Substitutions in a minibinder against an HTH merR-type domain-containing protein

Our target is an HTH merR-type domain-containing protein, taken here as this sequence: MKARQRESATPSPSSRDTGIDLDKPIFTLSVASEILETHPRTLMMYEHLDMIHPKRTVTNRRRYSRRDVMKLQAIQTLTREHRVNLAGVRYILALLKRLQVAGVEPPEGLKNLDVTLLDV

Our starting design is a three-helix minibinder of 67 residues: PSFLDQLMSAILNAGKFASEDALDAEVNRISAEYRREGGDSQDVENALRVLHGILMEIAVNLYRRAQ

Computed backbone of the complex, before any changes:
Amino acid sequence: MKARQRESATPSPSSRDTGIDLDKPIFTLSVASEILETHPRTLMMYEHLDMIHPKRTVTNRRRYSRRDVMKLQAIQTLTREHRVNLAGVRYILALLKRLQVAGVEPPEGLKNLDVTLLDV
Amino acid sequence: PSFLDQLMSAILNAGKFASEDALDAEVNRISAEYRREGGDSQDVENALRVLHGILMEIAVNLYRRAQ
């Protein structure tokens, strides 16, 4: 007979690690918009263009993960600081990820972007 | 090979080019090929301008270190 949440006697690896679950869908649209200092309309536009895919709750509300926010922050850096249009952002993020995986140092203006954990 | 594959190959082999001008010419050749394959919008031209600057900074640094 099980009580409310008697899992196994052994905790799962994720419950014991020191890492953050980057894919846990925790941020609402309003909180994500505040973190990114942008209008919620902008995040909905990025979703419409298939640049981000937040999970939906059972009541159909958007929830963003930390990984989603990291990708949105990288997009903002490219659009706001480097004047890249959205078509170009896809190519640049993909290139930066390949460079980082290959151990090639990114250019000076982009070295603060951590793109290795993004799903681009 | 894809556009990104060709760019990565040029970057990783930057030290094998005869000069910085030869490296620049190869990056431009790859970009021109991409442009002909349907990437000729003004939005793509803006992205290629930024991409070219980024790629040349990386590739020239690698070329000079290999000399």

Let's look at the site. Its middle is a helical, largely hydrophobic stretch of the target, with Y91, I92, L95 and L99 beside the positively charged R98. On one side lie target H82 and the loop from R83 to N85, and on the other a loop carrying E105, P106, P107 and E108. The binder meets the middle with helix 1, reaches target Y91 from helix 2, and lays helix 3 across the site from loop to loop. Every structure and binding effect we discuss is computed, and none has been tested by experiment.

1. N61R is likely, relative to the starting design, beneficial for binding the target. Binder N61 has no lasting contact, whereas arginine hydrogen-bonds to the backbone of target E105 and P106. The longer side chain plausibly brings its hydrogen-bond donors within reach of the loop's carbonyls. We carry N61R forward in the running best.

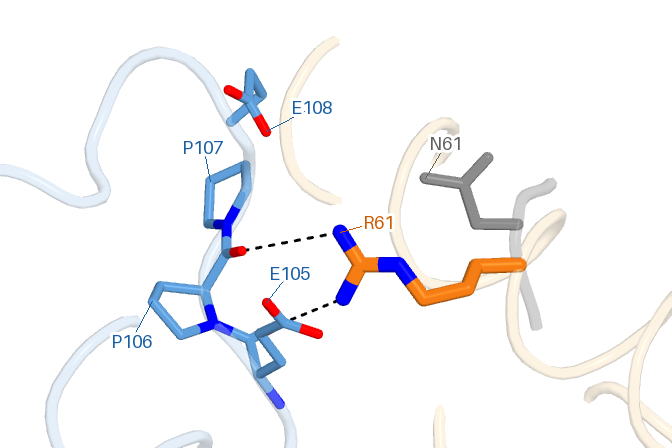
N61R beside target E105, P106, P107 and E108, with the old side chain in gray, the new one in orange and target residues in blue. Here and below, any dashes link polar atoms that lie close in one sampled model; only those that persist from model to model count as bonds in the text.

2. Following E57W, this binder is predicted to bind the target far more weakly. Binder E57 rests against target P107 and hydrogen-bonds to the backbone of E108. With tryptophan, the complex cannot be modelled reliably, so we have no new contacts to read. A bulky ring is presumably a poor replacement for a carboxylate that can accept a backbone hydrogen bond. We keep E57.

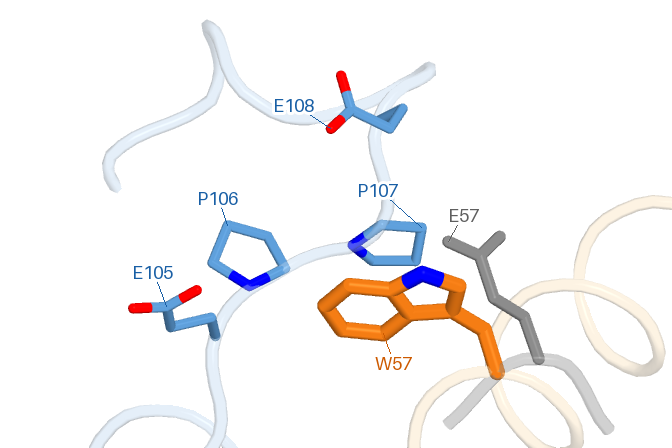
E57W beside the target loop from E105 to E108.

3. I11K, when placed in the running best, shifts predicted binding very unfavorably. Binder I11, on helix 1, makes a hydrophobic contact with target L99, and the lysine design finds no dependable placement on the target. The likely cost is putting a charge against a nonpolar surface, so I11 stays.

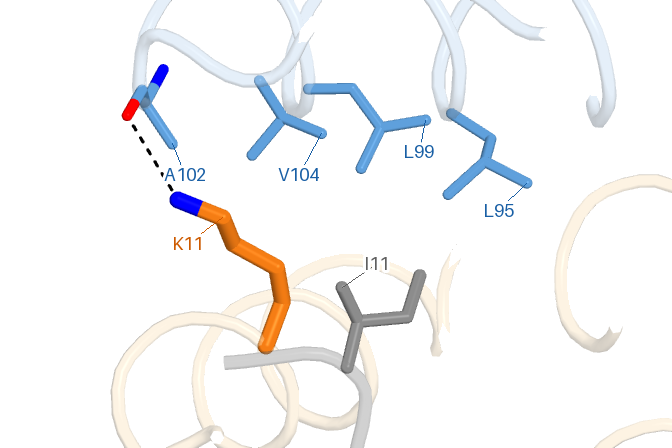
I11K with target L95, L99, A102 and V104.

4. I58Y greatly weakens predicted binding. Binder I58 lies against target L99 and P107, where the helix and loop come together. Again the new pose is too uncertain to interpret, but we can infer that this corner does not welcome a large ring with a polar tip. We keep I58.

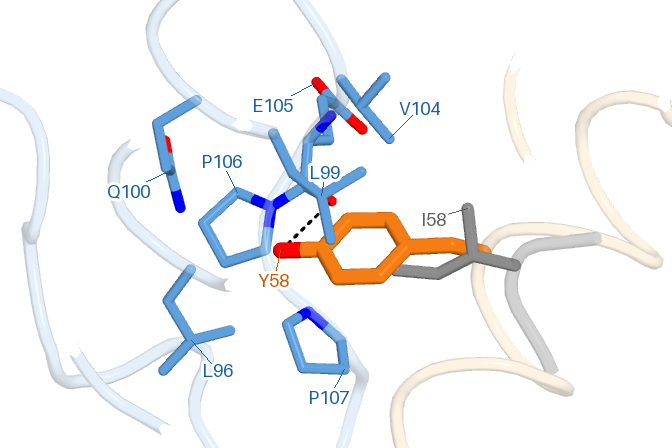
I58Y among target residues including L96, L99, V104 and P107.

5. On this prediction, M8E/R49L/V50L would make binding weaker. Binder M8 touches target L95, R98 and L99; glutamate forms a salt bridge with R98 but leaves both leucines. R49L removes hydrogen bonds to the backbone of target H82 and R83, while V50L keeps target V84 and I92 and adds H82. The losses may outweigh the gains, though we cannot separate the three substitutions. None goes forward.

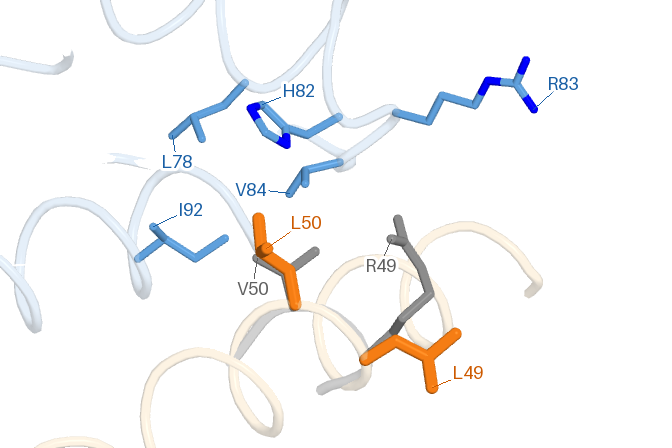
V50L and R49L with target L78, H82, R83, V84 and I92.

6. Predicted binding with L23I improves greatly. Position 23 sits on binder helix 2, and neither side chain makes sustained contact with the target. Elsewhere, binder V50 loses touch with target V84, and binder E57 comes near the like charge of target E108. These contacts do not explain the gain. The β-branched isoleucine may alter how the binder's own helices settle, but that is conjecture. L23I joins the running best.

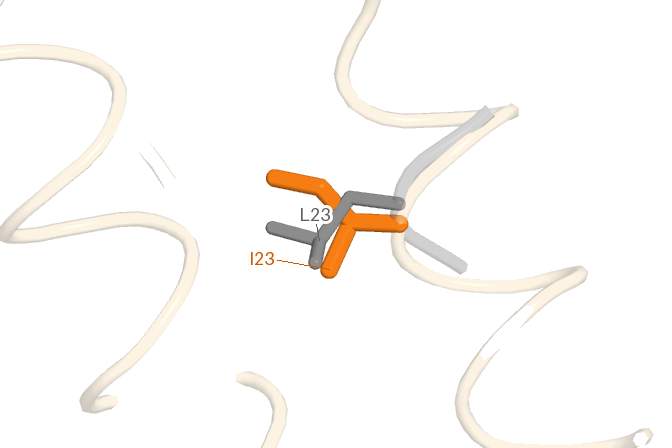
L23I, with the old binder laid onto the new pose and no target residue near enough to draw.

7. I54M is likely, relative to the running best, highly detrimental to binding the target. Binder I54 nestles against target L96, P107 and L110; methionine keeps the last two and trades L96 for I92. Nearby, binder V50 loses target H82 and binder N46 shifts its packing from target R83 to N85, while binder Y34 gains a hydrogen bond to target Y91. Since both side chains are hydrophobic, shape probably matters, with compact isoleucine fitting better than long, flexible methionine. I54 stays.

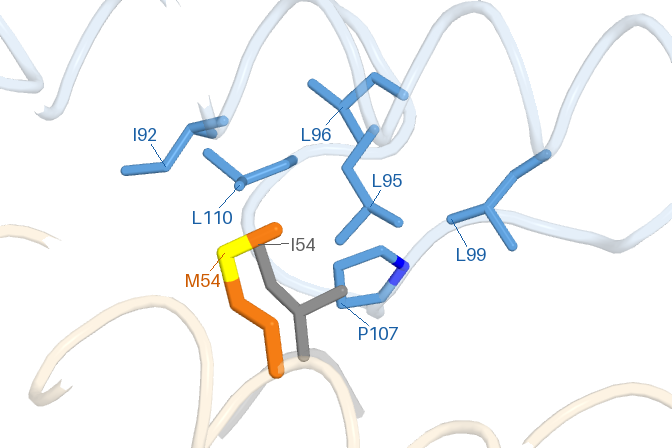
I54M with target I92, L95, L96, L99, P107 and L110.

8. Following Y34F/G38H/L55V, this binder is expected to bind the target more strongly. Binder position 34 sheds its hydroxyl but keeps its ring against target Y91, which the new H38 just grazes. The shorter binder V55 retains only a trace of the contact with target L95. Elsewhere, binder L4 reaches target A94, binder L51 reaches target Y91, and binder D43 gains a hydrogen bond to target N85. This suggests a closer overall fit, although no single substitution can take the credit. All three go forward.

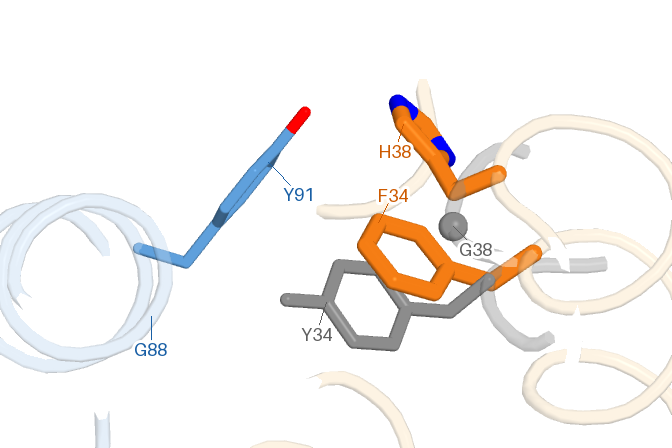
Y34F and G38H with target G88 and Y91.

9. L4R, when placed in the running best, shifts computed binding very unfavorably. Binder L4 spans target Y91, A94, L95 and R98. Arginine keeps Y91 and A94, gives up L95 and brings its positive charge close to R98. Repulsion and poorer hydrophobic packing are the probable costs, even though binder L7 now touches target L95. We keep L4.

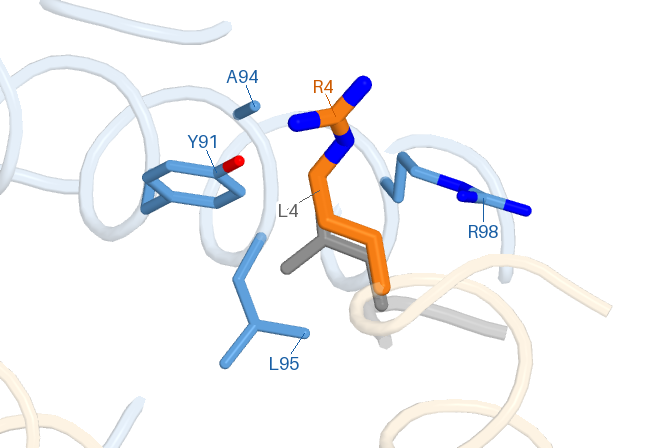
L4R with target Y91, A94, L95 and R98.

10. D43T has essentially no effect on predicted binding. Binder D43, early in helix 3, touches target N85 and hydrogen-bonds to it. Threonine also sits against N85 and bonds to its backbone, so either small polar residue seems to serve. Meanwhile binder I54 gains target L96, and binder N46 loses target V84. The running best retains D43.

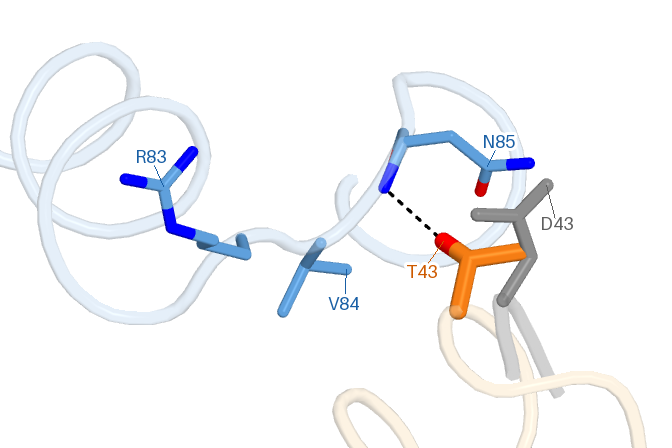
D43T with target R83, V84 and N85.

11. On this prediction, S2T/R49G/I58M would make binding weaker. Binder position 2 only brushes target R98 either way. R49G removes a hydrogen bond to the backbone of target H82 and puts a poor helix former into helix 3. I58M keeps target L99 and P107 and adds P106. Binder I54 also gains target L96, while binder L4 loses target A94. The glycine is a reasonable suspect, but this design does not isolate it. We keep none of the three.

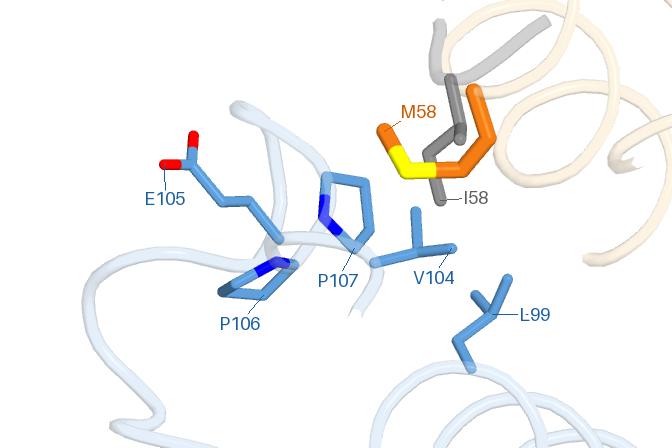
I58M with target L99, V104, E105, P106 and P107.

12. Modelled binding with R61N worsens. In the running best, binder R61 hydrogen-bonds to the backbone of target E105 and P106 and forms a salt bridge with E105. Asparagine loses all of this, and the salt bridge from binder R65 to target E105 goes too. The reversal agrees with our first design, and R61 stays.

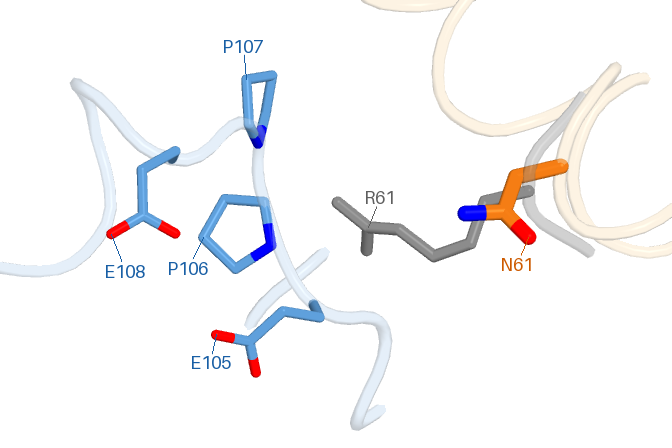
R61N beside target E105, P106, P107 and E108.

13. L4P/E57R/R61S is likely, relative to the running best, highly detrimental to binding the target. Binder P4 loses target L95 and may disturb helix 1. Binder R57 still touches target P107 but loses E108, backbone hydrogen bond included, despite the opposite charges. Binder S61 has no hold on that loop. Across the site, binder D43 loses its hydrogen bond to target N85, and binder N46 its packing against target R83 and V84. We cannot apportion the damage, and the running best stands.

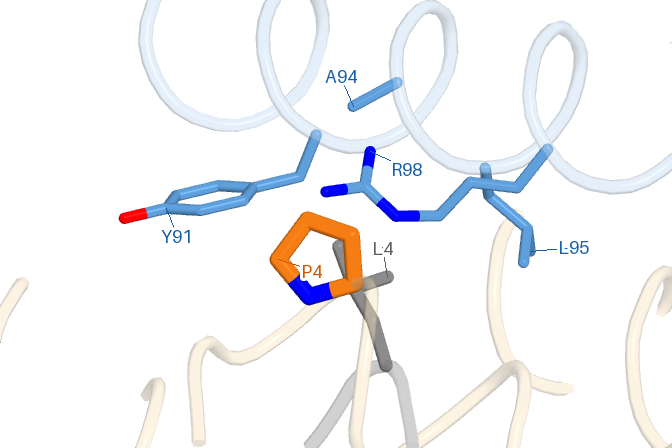
L4P with target Y91, A94, L95 and R98.

14. Following R61K, this binder is predicted to bind the target more weakly. Lysine keeps the charge, yet it only skims target E105, without arginine's backbone hydrogen bonds or salt bridge. Binder R65 again loses its own bridge to E105. Positive charge alone appears insufficient, perhaps because arginine's guanidinium group can engage several acceptors at once. We keep R61.

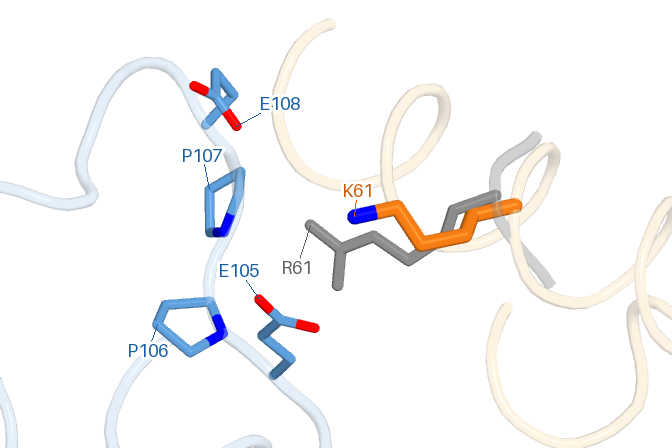
R61K beside the target loop from E105 to E108.

15. H38N/Q42E/I58V, when placed in the running best, unfavorably shifts predicted binding. Binder N38 gives up the faint contact with target Y91, binder E42 gains a salt bridge with target R83, and the smaller binder V58 still meets target L99 and P107. Elsewhere, binder L4 loses target A94, and binder R65 its bridge to target E105. A new salt bridge evidently does not guarantee a better design, though which substitution does the harm is unresolved. None is kept.

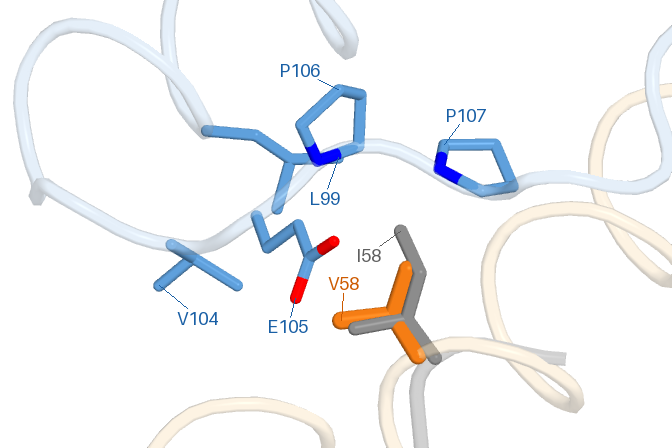
I58V with target L99, V104, E105, P106 and P107.

16. L4Q weakens predicted binding. Of binder L4's contacts with target Y91, A94, L95 and R98, glutamine retains only R98, although binder I54 picks up target L96. The loss is milder than with L4R, which fits the idea that a polar side chain here costs hydrophobic packing and a positive one adds repulsion. L4 stays.

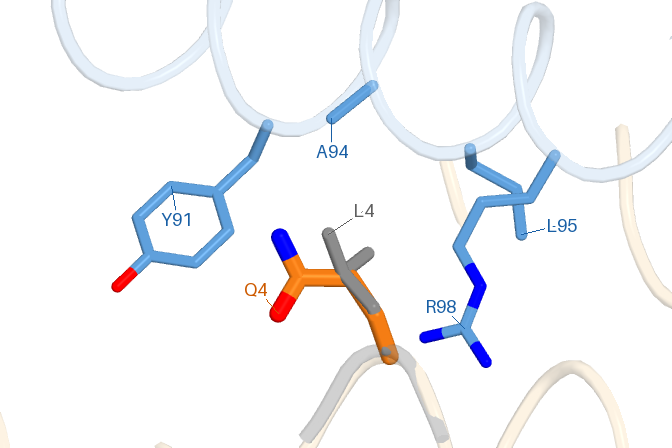
L4Q with target Y91, A94, L95 and R98.

The best overall is design 8, which carries L23I/Y34F/G38H/L55V/N61R. Its interface is modelled with confidence, and it is predicted to bind far better than the start.

Here is its sequence: PSFLDQLMSAILNAGKFASEDAIDAEVNRISAEFRREHGDSQDVENALRVLHGIVMEIAVRLYRRAQ

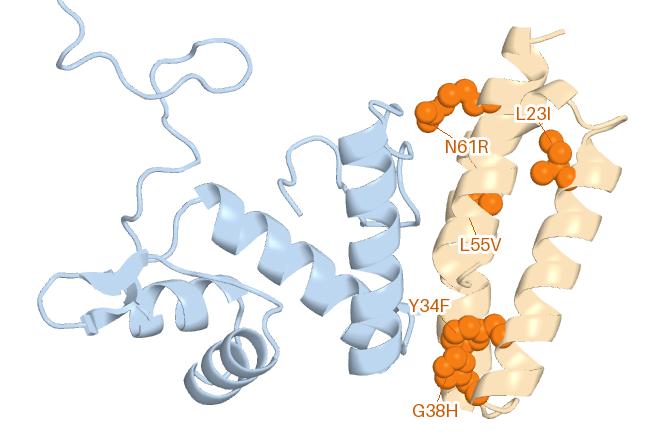
The whole final complex, with the target in pale blue, the binder in pale orange and the side chains that differ from the start as orange spheres.

So what does this target want from a binder? In the middle of the site, the predictions favor well-fitting aliphatic side chains: binder L4 across target Y91, A94, L95 and R98, binder I11 against target L99, and binder I54 and I58 beside target P107. Binder F3, M8, F34, V50 and L51 complete that surface, and binder D5 pairs with target R98, though none of these is varied alone. Away from the interface, isoleucine is favored over leucine at binder position 23, for reasons the contacts do not reveal.

At the edges, the predictions favor polar side chains that reach the target's backbone. Binder E57 and R61 do this along the target loop from E105 to E108, with arginine preferred to both lysine and asparagine. At the other edge, binder N46 and R49 bond to the backbone of target R83 and H82, and binder position 43 accepts aspartate or threonine. The predictions argue against positive charge at binder positions 4 and 11, glutamine at 4, methionine at 54, and large aromatic rings at 57 and 58.